# Fitting an antibody to a ferredoxin from Chthonomonas

How can an antibody cover a surface where acidic, basic and nonpolar side chains lie close together? Burying a charged or polar group strips away its water, a cost that a suitably placed partner must repay. This is the problem posed by the target, a Chthonomonas protein classed among the ferredoxin subunits of nitrite reductase and ring-hydroxylating dioxygenases.

Target sequence: MQWRRVAVAQMADLLPGRGLTVSLNEERECTLFLHEGRCYAVGSLCPHQNAPLCNGYLEEGEILVCRRHGFRFSLQTGECLTIGGYGIPTYPVEIEEASGTIFVSFLDDLS

Starting antibody Fv: VH: QVQLKQSGPGLVQPSQSLSITCTVSGFSLTDVGVHWVRQSPGKGLEWLGVIWIDGSTSYNTPFTSRLSINKDNSKSQVFFKMNSLQSNDTAIYYCARGGIDSYSKMRYWGQGTLVTVSA VL: DILLTQSPVILSVSPGERVSFSCRASQSIGNYLHWYQQRTNGSPRLLIKYTSTLADGIPSRFSGSGSGTDFTLSINSVESEDIADYYCQQADDDPLTFGAGTKLELK

Backbone model:
Amino acid sequence: MQWRRVAVAQMADLLPGRGLTVSLNEERECTLFLHEGRCYAVGSLCPHQNAPLCNGYLEEGEILVCRRHGFRFSLQTGECLTIGGYGIPTYPVEIEEASGTIFVSFLDDLS
Amino acid sequence: QVQLKQSGPGLVQPSQSLSITCTVSGFSLTDVGVHWVRQSPGKGLEWLGVIWIDGSTSYNTPFTSRLSINKDNSKSQVFFKMNSLQSNDTAIYYCARGGIDSYSKMRYWGQGTLVTVSA
Amino acid sequence: DILLTQSPVILSVSPGERVSFSCRASQSIGNYLHWYQQRTNGSPRLLIKYTSTLADGIPSRFSGSGSGTDFTLSINSVESEDIADYYCQQADDDPLTFGAGTKLELK
């Protein structure tokens, strides 16, 4: 496995109040959320029955709420605040200031 | 080379059961879910359900009472069973691989199994 | 269930022409729309994921656009190998649903 940094979107592409799912590589993706001026990148699936997180909603305190059963996740840590033992991955995000380009870093499974 | 190869019967009597085996290669059933979709002249493409990496399933509501999807990770096989078939269940049935960490895009599809339910 | 309405039912074009396919959703689905191609006797083939991202191996003459409820697939110069049925699929909520398709044929 090797860390990779990929350009995934422009800040202008972010959807207010909704996730934006982007590709990390051919097989992997993550979902971007804009919350109070900050961009977060998290896994796209709720670990409870793989519900999509892209249509989740944001609460105060940087919390993502899955629509299916209301599980709440920290955007900062990925920790499930509803039930222990659940989490979603989080990914480092960098914004290139001059261009508005969003970069995400992840551990790639090189073949 | 990702492949999904389907088996199963071509002709089924009314009220009988349909069984299709989807044998996969080039990936592990512990890494991605497998979806089932059918295609008929009357209803087009219709999502039937999915089996996730942990073996849990989600079924489209009209099929919950008669659809069962199971798998054997060590044999790289997914088993589709649907009971109580009627003539309007005549369709091509597909298994399709989902994406890693992806909800719903179906990138790789089996060749399809034509199922005809006799009148 | 989220209904996807594709129009027109049939597109008739000559090679080299630009063509556009419409898909409209019964509610907002963000960018969670995929496009598939299906040639005669073939399985569906993923063309476009998440509205506008080309799947690997798909020629650059294909493109996708839209958001919310209105989505478009375009081929900027149709080739004979593009003759097929085209389907949209939403990925926003269960159950996953498909449009009824648009058939692309040669004049």

Every structure and binding effect described here is computed, not measured. Antibody residues are marked VH or VL, and numbering is sequential along each chain.

## VH Arg107Glu

Problem: What does reversing a CDR-H3 charge with VH Arg107Glu do to the starting design?

Solution: The mutant ranks worse and is dropped. Neither antibody can be placed reliably on the target, so contacts offer no explanation.

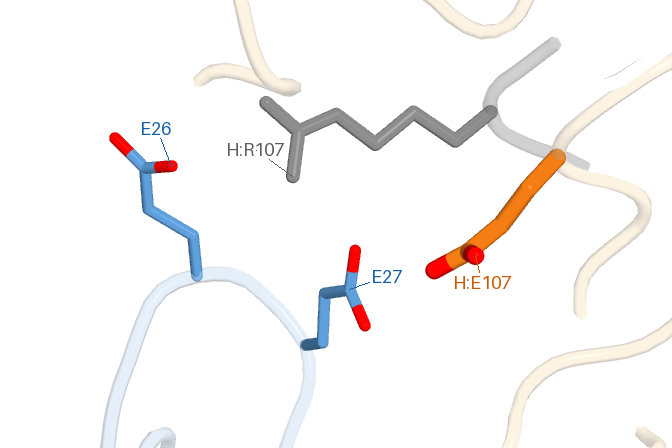
VH Arg107Glu near target Glu26 and Glu27, with the old side chain gray, the new one orange and target residues blue. Only one of the repeated predictions is pictured each time, with dashes for its possible hydrogen bonds; the text follows the consensus of the predictions, so the two can differ.

## VH Arg107Phe, VH Tyr108Arg and VL Asp56Glu

Problem: VH Arg107Phe and Tyr108Arg swap the order of charge and ring in CDR-H3, while VL Asp56Glu lengthens a CDR-L2 acid. What follows?

Solution: The calculation disfavors the combination, and the starting design stays. The pose remains too uncertain to say why.

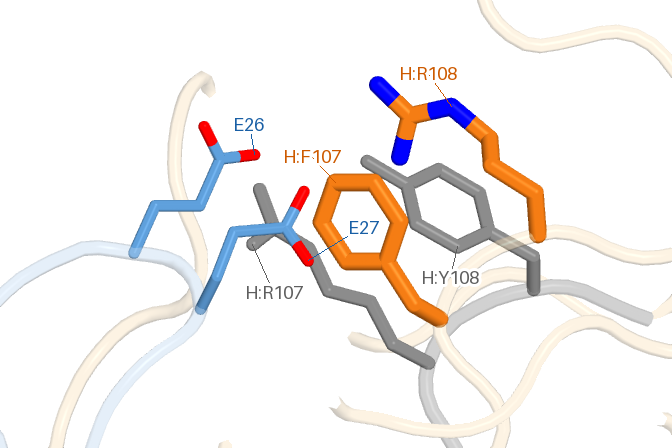
VH Arg107Phe and Tyr108Arg near target Glu26 and Glu27.

## VL Tyr32Gln

Problem: What happens when VL Tyr32Gln replaces a CDR-L1 ring with a flexible amide?

Solution: Predicted affinity increases greatly, making this the best design so far. A well-defined pose emerges, with VL Gln32 hydrogen bonding to target Thr21 and resting against Cys54. The slimmer amide probably fits beside the target strand more easily than tyrosine.

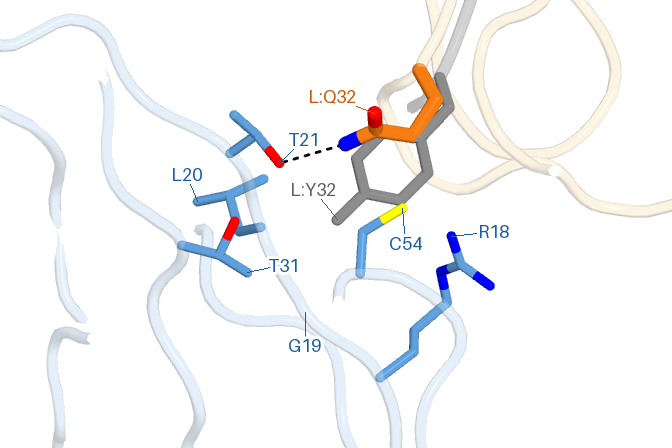
VL Tyr32Gln with target Thr21, Cys54 and their neighbors.

## VL Gly30Asn

Problem: How does the design respond to another CDR-L1 amide, from VL Gly30Asn?

Solution: It ranks far worse, so glycine stays. VL Gly30 only grazes target Leu15 and Arg18, whereas asparagine lies against Arg18 and hydrogen bonds to the Gly19 backbone. However, VH Tyr103 loses its contact with target Leu45, suggesting that the local gain disturbs the wider fit.

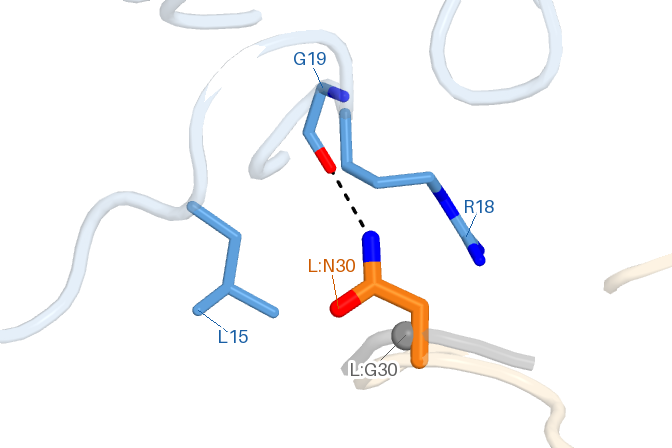
VL Gly30Asn with target Leu15, Arg18 and Gly19.

## VL Asp92Tyr

Problem: What comes of trading a CDR-L3 acid for a ring through VL Asp92Tyr?

Solution: The modelled interaction gets much weaker, and the mutant is set aside. Tyrosine keeps the backbone hydrogen bond to target Asn55 and settles against Cys54 and Asn55, but gives up the salt bridge to Arg18. New links from VL Lys49 and Asp56 to target Glu26 apparently cannot compensate in this setting.

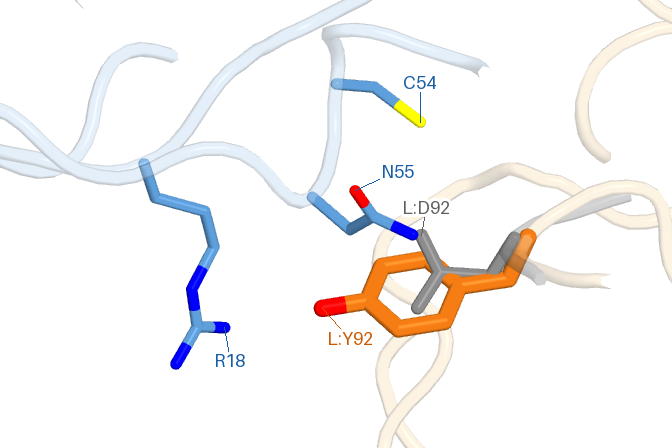
VL Asp92Tyr with target Arg18, Cys54 and Asn55.

## VH Tyr103Phe

Problem: Does removing a CDR-H3 hydroxyl with VH Tyr103Phe matter?

Solution: Predicted affinity is about unchanged, and tyrosine stays. The ring still meets target Pro52 but no longer Leu45. The hydroxyl seems to contribute little.

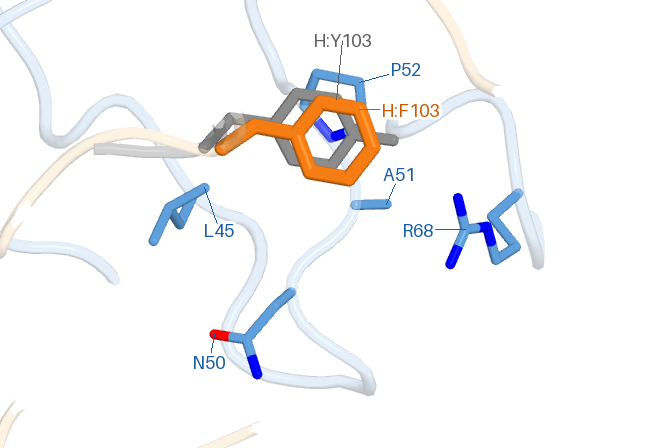
VH Tyr103Phe with target Leu45, Pro52 and their neighbors.

## VL Gly30His

Problem: What if VL Gly30His puts an imidazole ring into CDR-L1?

Solution: The mutant is far less likely to bind, by the model, and is dropped. Histidine turns glycine's faint contact with target Leu15 into packing, and VL Lys49 gains a salt bridge to target Glu26. These gains do not explain the result.

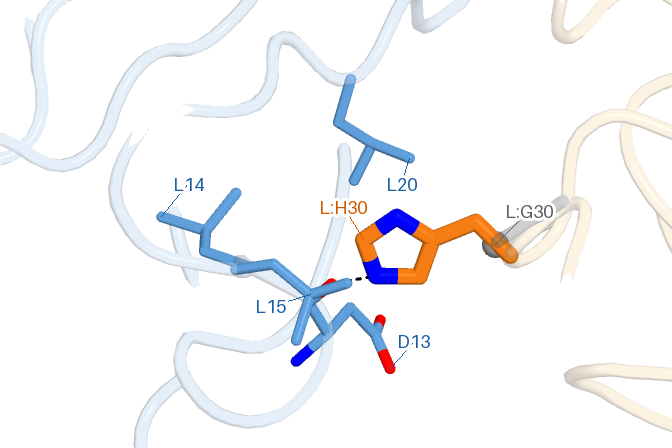
VL Gly30His near target Leu15 and Leu20, with the old antibody laid onto the new pose.

## VL Lys49Ile

Problem: VL Lys49Ile makes a charged framework position nonpolar. How does it fare?

Solution: It ranks better and is carried forward with VL Gln32. Lysine hydrogen bonds to the backbone of target Glu26, while isoleucine merely brushes Ser23. Contacts alone do not explain the gain, though isoleucine may avoid the cost of partly burying a charge.

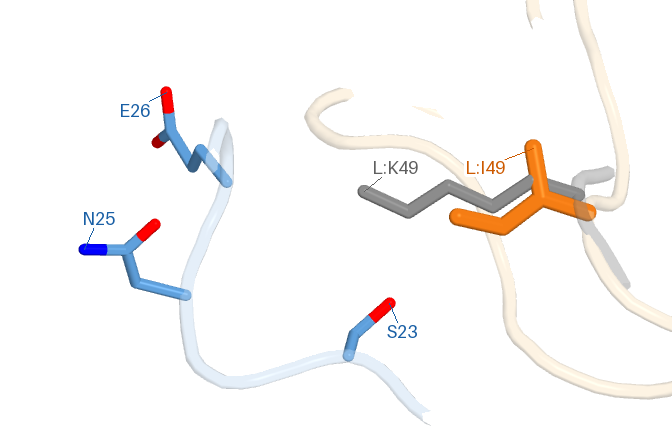
VL Lys49Ile with target Ser23, Asn25 and Glu26.

## VH Trp52Tyr, VL Gly30Asp and VL Gln32Tyr

Problem: VH Trp52Tyr shrinks a CDR-H2 ring, VL Gly30Asp adds an acid, and VL Gln32Tyr restores the starting residue. What is their joint effect?

Solution: Predicted affinity decreases sharply, and none is kept. The pose, previously with VH Trp52 against target Asn50 and VL Gln32 bonded to target Thr21, becomes uncertain. The returning tyrosine is a plausible cause, given its earlier behavior, but it is not isolated here.

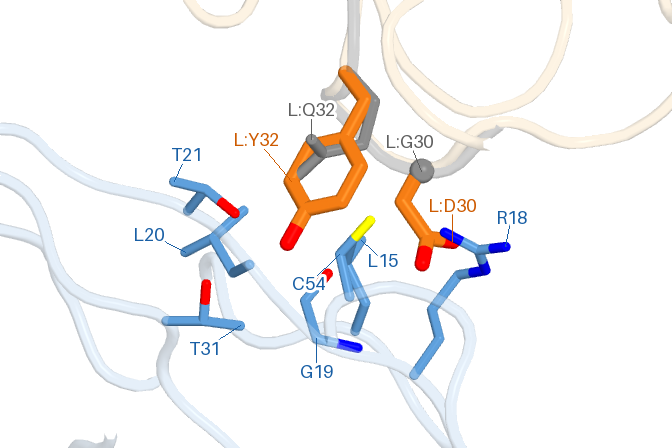
VL Gln32Tyr and Gly30Asp near target Arg18, Thr21 and Cys54, with the mutant laid onto the earlier pose.

## VL Ser28His, VL Gly30Asn and VL Asp92Tyr

Problem: What happens when VL Ser28His, in CDR-L1, arrives together with VL Gly30Asn and Asp92Tyr?

Solution: The calculation favors the trio, which joins the best design so far. Where serine and glycine hardly reach target Arg18, VL His28 and Asn30 both press against it and hydrogen bond to it. VL Asn30 also contacts target Leu15 and bonds to the backbones of Gly19 and Cys54. VL Tyr92 lies against target Asn55, keeping the backbone bond but forfeiting aspartate's salt bridge to Arg18.

New partners for that arginine may make the bridge dispensable. VL Asn30 and Tyr92 each rank far worse singly, so context matters, although that context now includes VL Ile49 too.

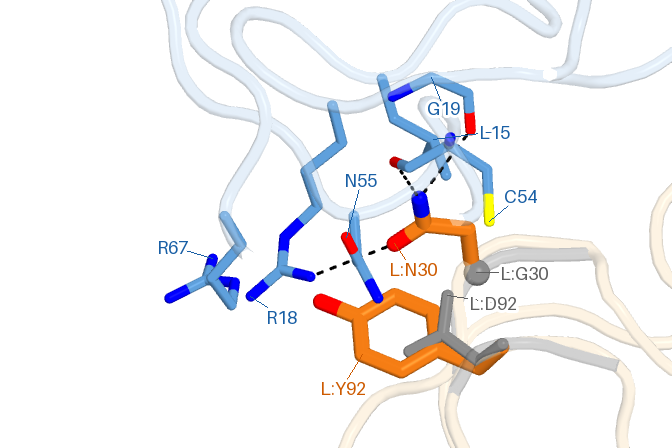
VL Asp92Tyr and Gly30Asn with target Leu15, Arg18, Gly19, Cys54 and Asn55.

## VH Ser102Thr, VL Tyr50Pro and VL Tyr92Phe

Problem: How do VH Ser102Thr in CDR-H3, VL Tyr50Pro in CDR-L2 and VL Tyr92Phe perform together?

Solution: They rank far worse and are discarded. VH Ser102 and VL Tyr50 both hydrogen bond to target Glu29, while their replacements offer the target only packing. VH Lys105 also loses its salt bridge to that acid. Stranding the carboxylate probably outweighs new CDR-H3 links to target Glu26 and Glu27. VL Phe92 keeps its hold on target Asn55 and adds Cys54.

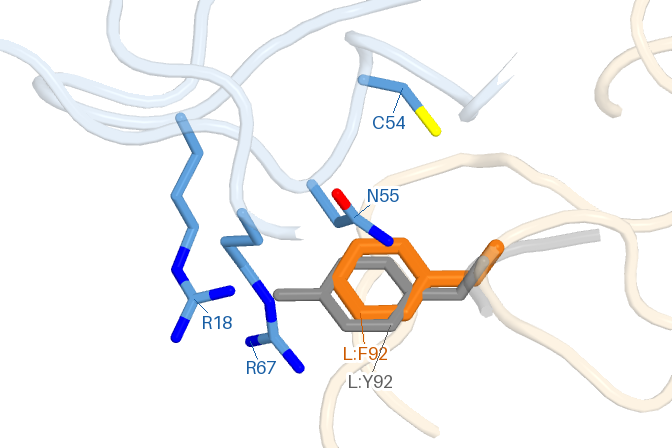
VL Tyr92Phe with target Arg18, Cys54, Asn55 and Arg67.

## VH Trp52Phe, VL His28Ser and VL Asp94Glu

Problem: VH Trp52Phe trims a ring, VL His28Ser restores serine, and VL Asp94Glu extends a CDR-L3 acid. What results?

Solution: The modelled interaction weakens greatly, so none is retained. The three positions keep their respective target partners, Asn50, Arg18 and Arg68, but VL residues 28 and 30 no longer nestle against Arg18. A looser grip there may contribute, though the mutations cannot be separated.

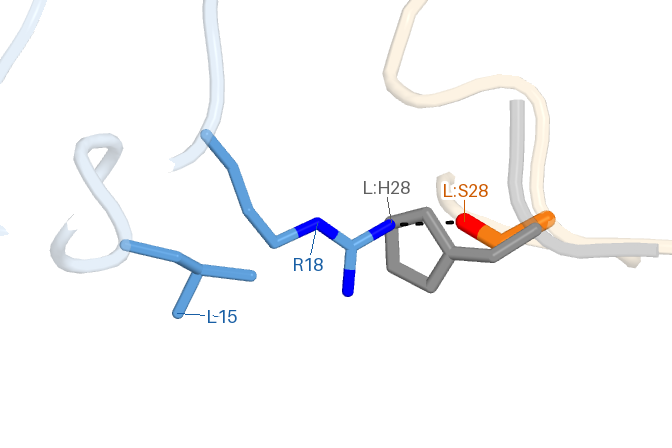
VL His28Ser with target Leu15 and Arg18.

## VH Ser56Gly

Problem: What does removing a CDR-H2 side chain with VH Ser56Gly do?

Solution: The mutant ranks about the same, and serine stays. Serine only skims target Asn50 and glycine makes no lasting contact, so little seems at stake.

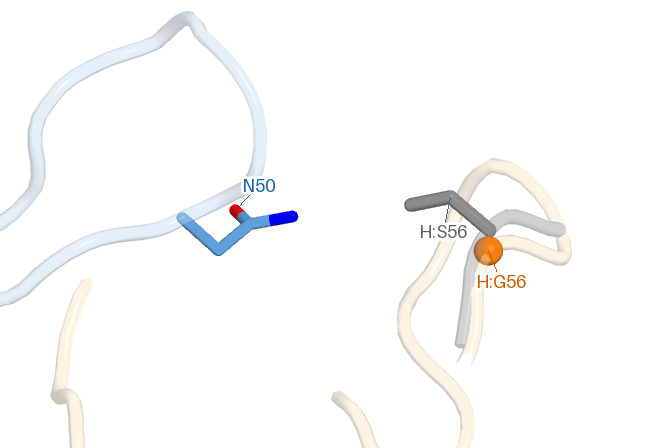
VH Ser56Gly near target Asn50.

## VH Arg97Gly

Problem: What does removing a CDR-H3 side chain with VH Arg97Gly do?

Solution: By the model, binding becomes far less likely, and arginine stays. VH Arg97 forms a salt bridge with target Glu27, and with glycine the antibody has no dependable placement. Both the lost charge and a floppier loop could be responsible.

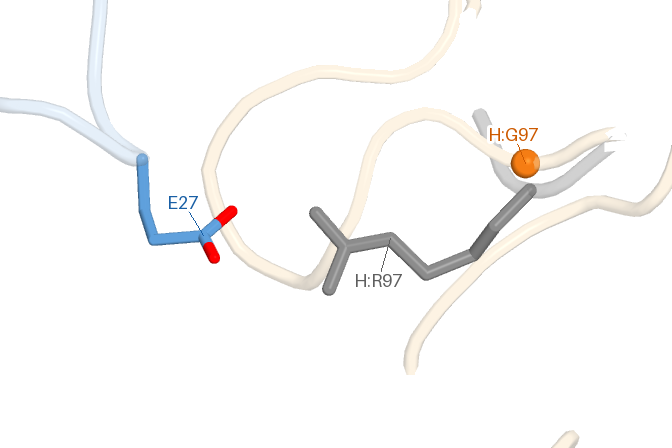
VH Arg97Gly near target Glu27, with the mutant laid onto the earlier pose.

## VL Tyr92Ser

Problem: VL Tyr92Ser keeps a hydroxyl and removes the ring. How does it compare?

Solution: Predicted affinity falls steeply, so tyrosine remains. The backbone bond to target Asn55 survives, but the packing there disappears. VL Asn30 also loses its hydrogen bond to target Arg18, and VH Ile100 its contact with target Arg28. The ring may steady this version of the interface.

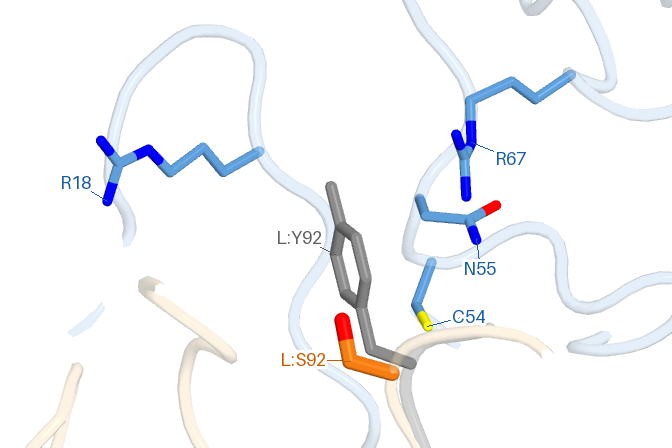
VL Tyr92Ser with target Arg18, Cys54, Asn55 and Arg67.

## VH Asp101Arg, VH Tyr103Leu and VL Tyr92Asn

Problem: What if VH Asp101Arg reverses a CDR-H3 charge while VH Tyr103Leu and VL Tyr92Asn replace rings?

Solution: The calculation strongly disfavors this mutant, which is dropped. Its pose is unresolved. VH Asp101 had paired with target Arg28, so arginine there may be repelled, but losing the rings that met target Leu45, Pro52 and Asn55 could also matter.

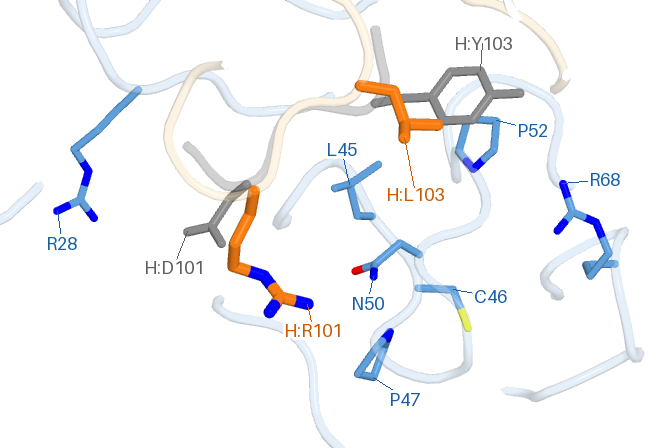
VH Tyr103Leu and Asp101Arg near target Arg28, Leu45 and Pro52, with the mutant laid onto the earlier pose.

## What this target wants

The best design overall carries VL Ser28His, Gly30Asn, Tyr32Gln, Lys49Ile and Asp92Tyr, with VH unchanged. It ranks far better than the start and has a confidently predicted interface.

Final sequence: VH: QVQLKQSGPGLVQPSQSLSITCTVSGFSLTDVGVHWVRQSPGKGLEWLGVIWIDGSTSYNTPFTSRLSINKDNSKSQVFFKMNSLQSNDTAIYYCARGGIDSYSKMRYWGQGTLVTVSA VL: DILLTQSPVILSVSPGERVSFSCRASQHINNQLHWYQQRTNGSPRLLIIYTSTLADGIPSRFSGSGSGTDFTLSINSVESEDIADYYCQQAYDDPLTFGAGTKLELK

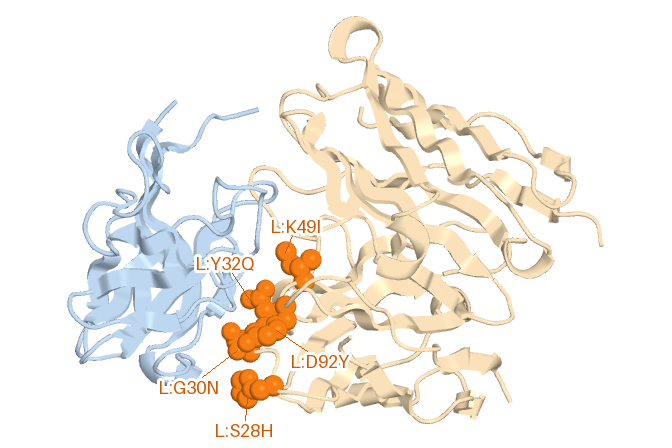
The final complex, with the target pale blue, the antibody pale orange and side chains that differ from the start as orange spheres.

The predictions favor glutamine over tyrosine at VL 32, beside target Thr21, and isoleucine over lysine at VL 49. They favor VL His28, Asn30 and Tyr92 as a set, with polar groups around target Arg18 and a ring against Asn55.

Complementary charges carry much of the remaining modelled interface. VH Arg97, Asp101 and Lys105 meet target Glu27, Arg28 and Glu29, respectively, and VL Asp94 meets target Arg68. VH Ser102 and VL Tyr50 add hydrogen bonds to target Glu29, while rings at VH 52 and 103 cover target Asn50 and Pro52.

The calculations argue against taking partners away from target Glu27, Arg28 and Glu29, enlarging VL Gly30 on its own, or shrinking VL Tyr92 once the set is in place. An added contact does not by itself raise predicted affinity, so each side chain is best judged together with its neighbors.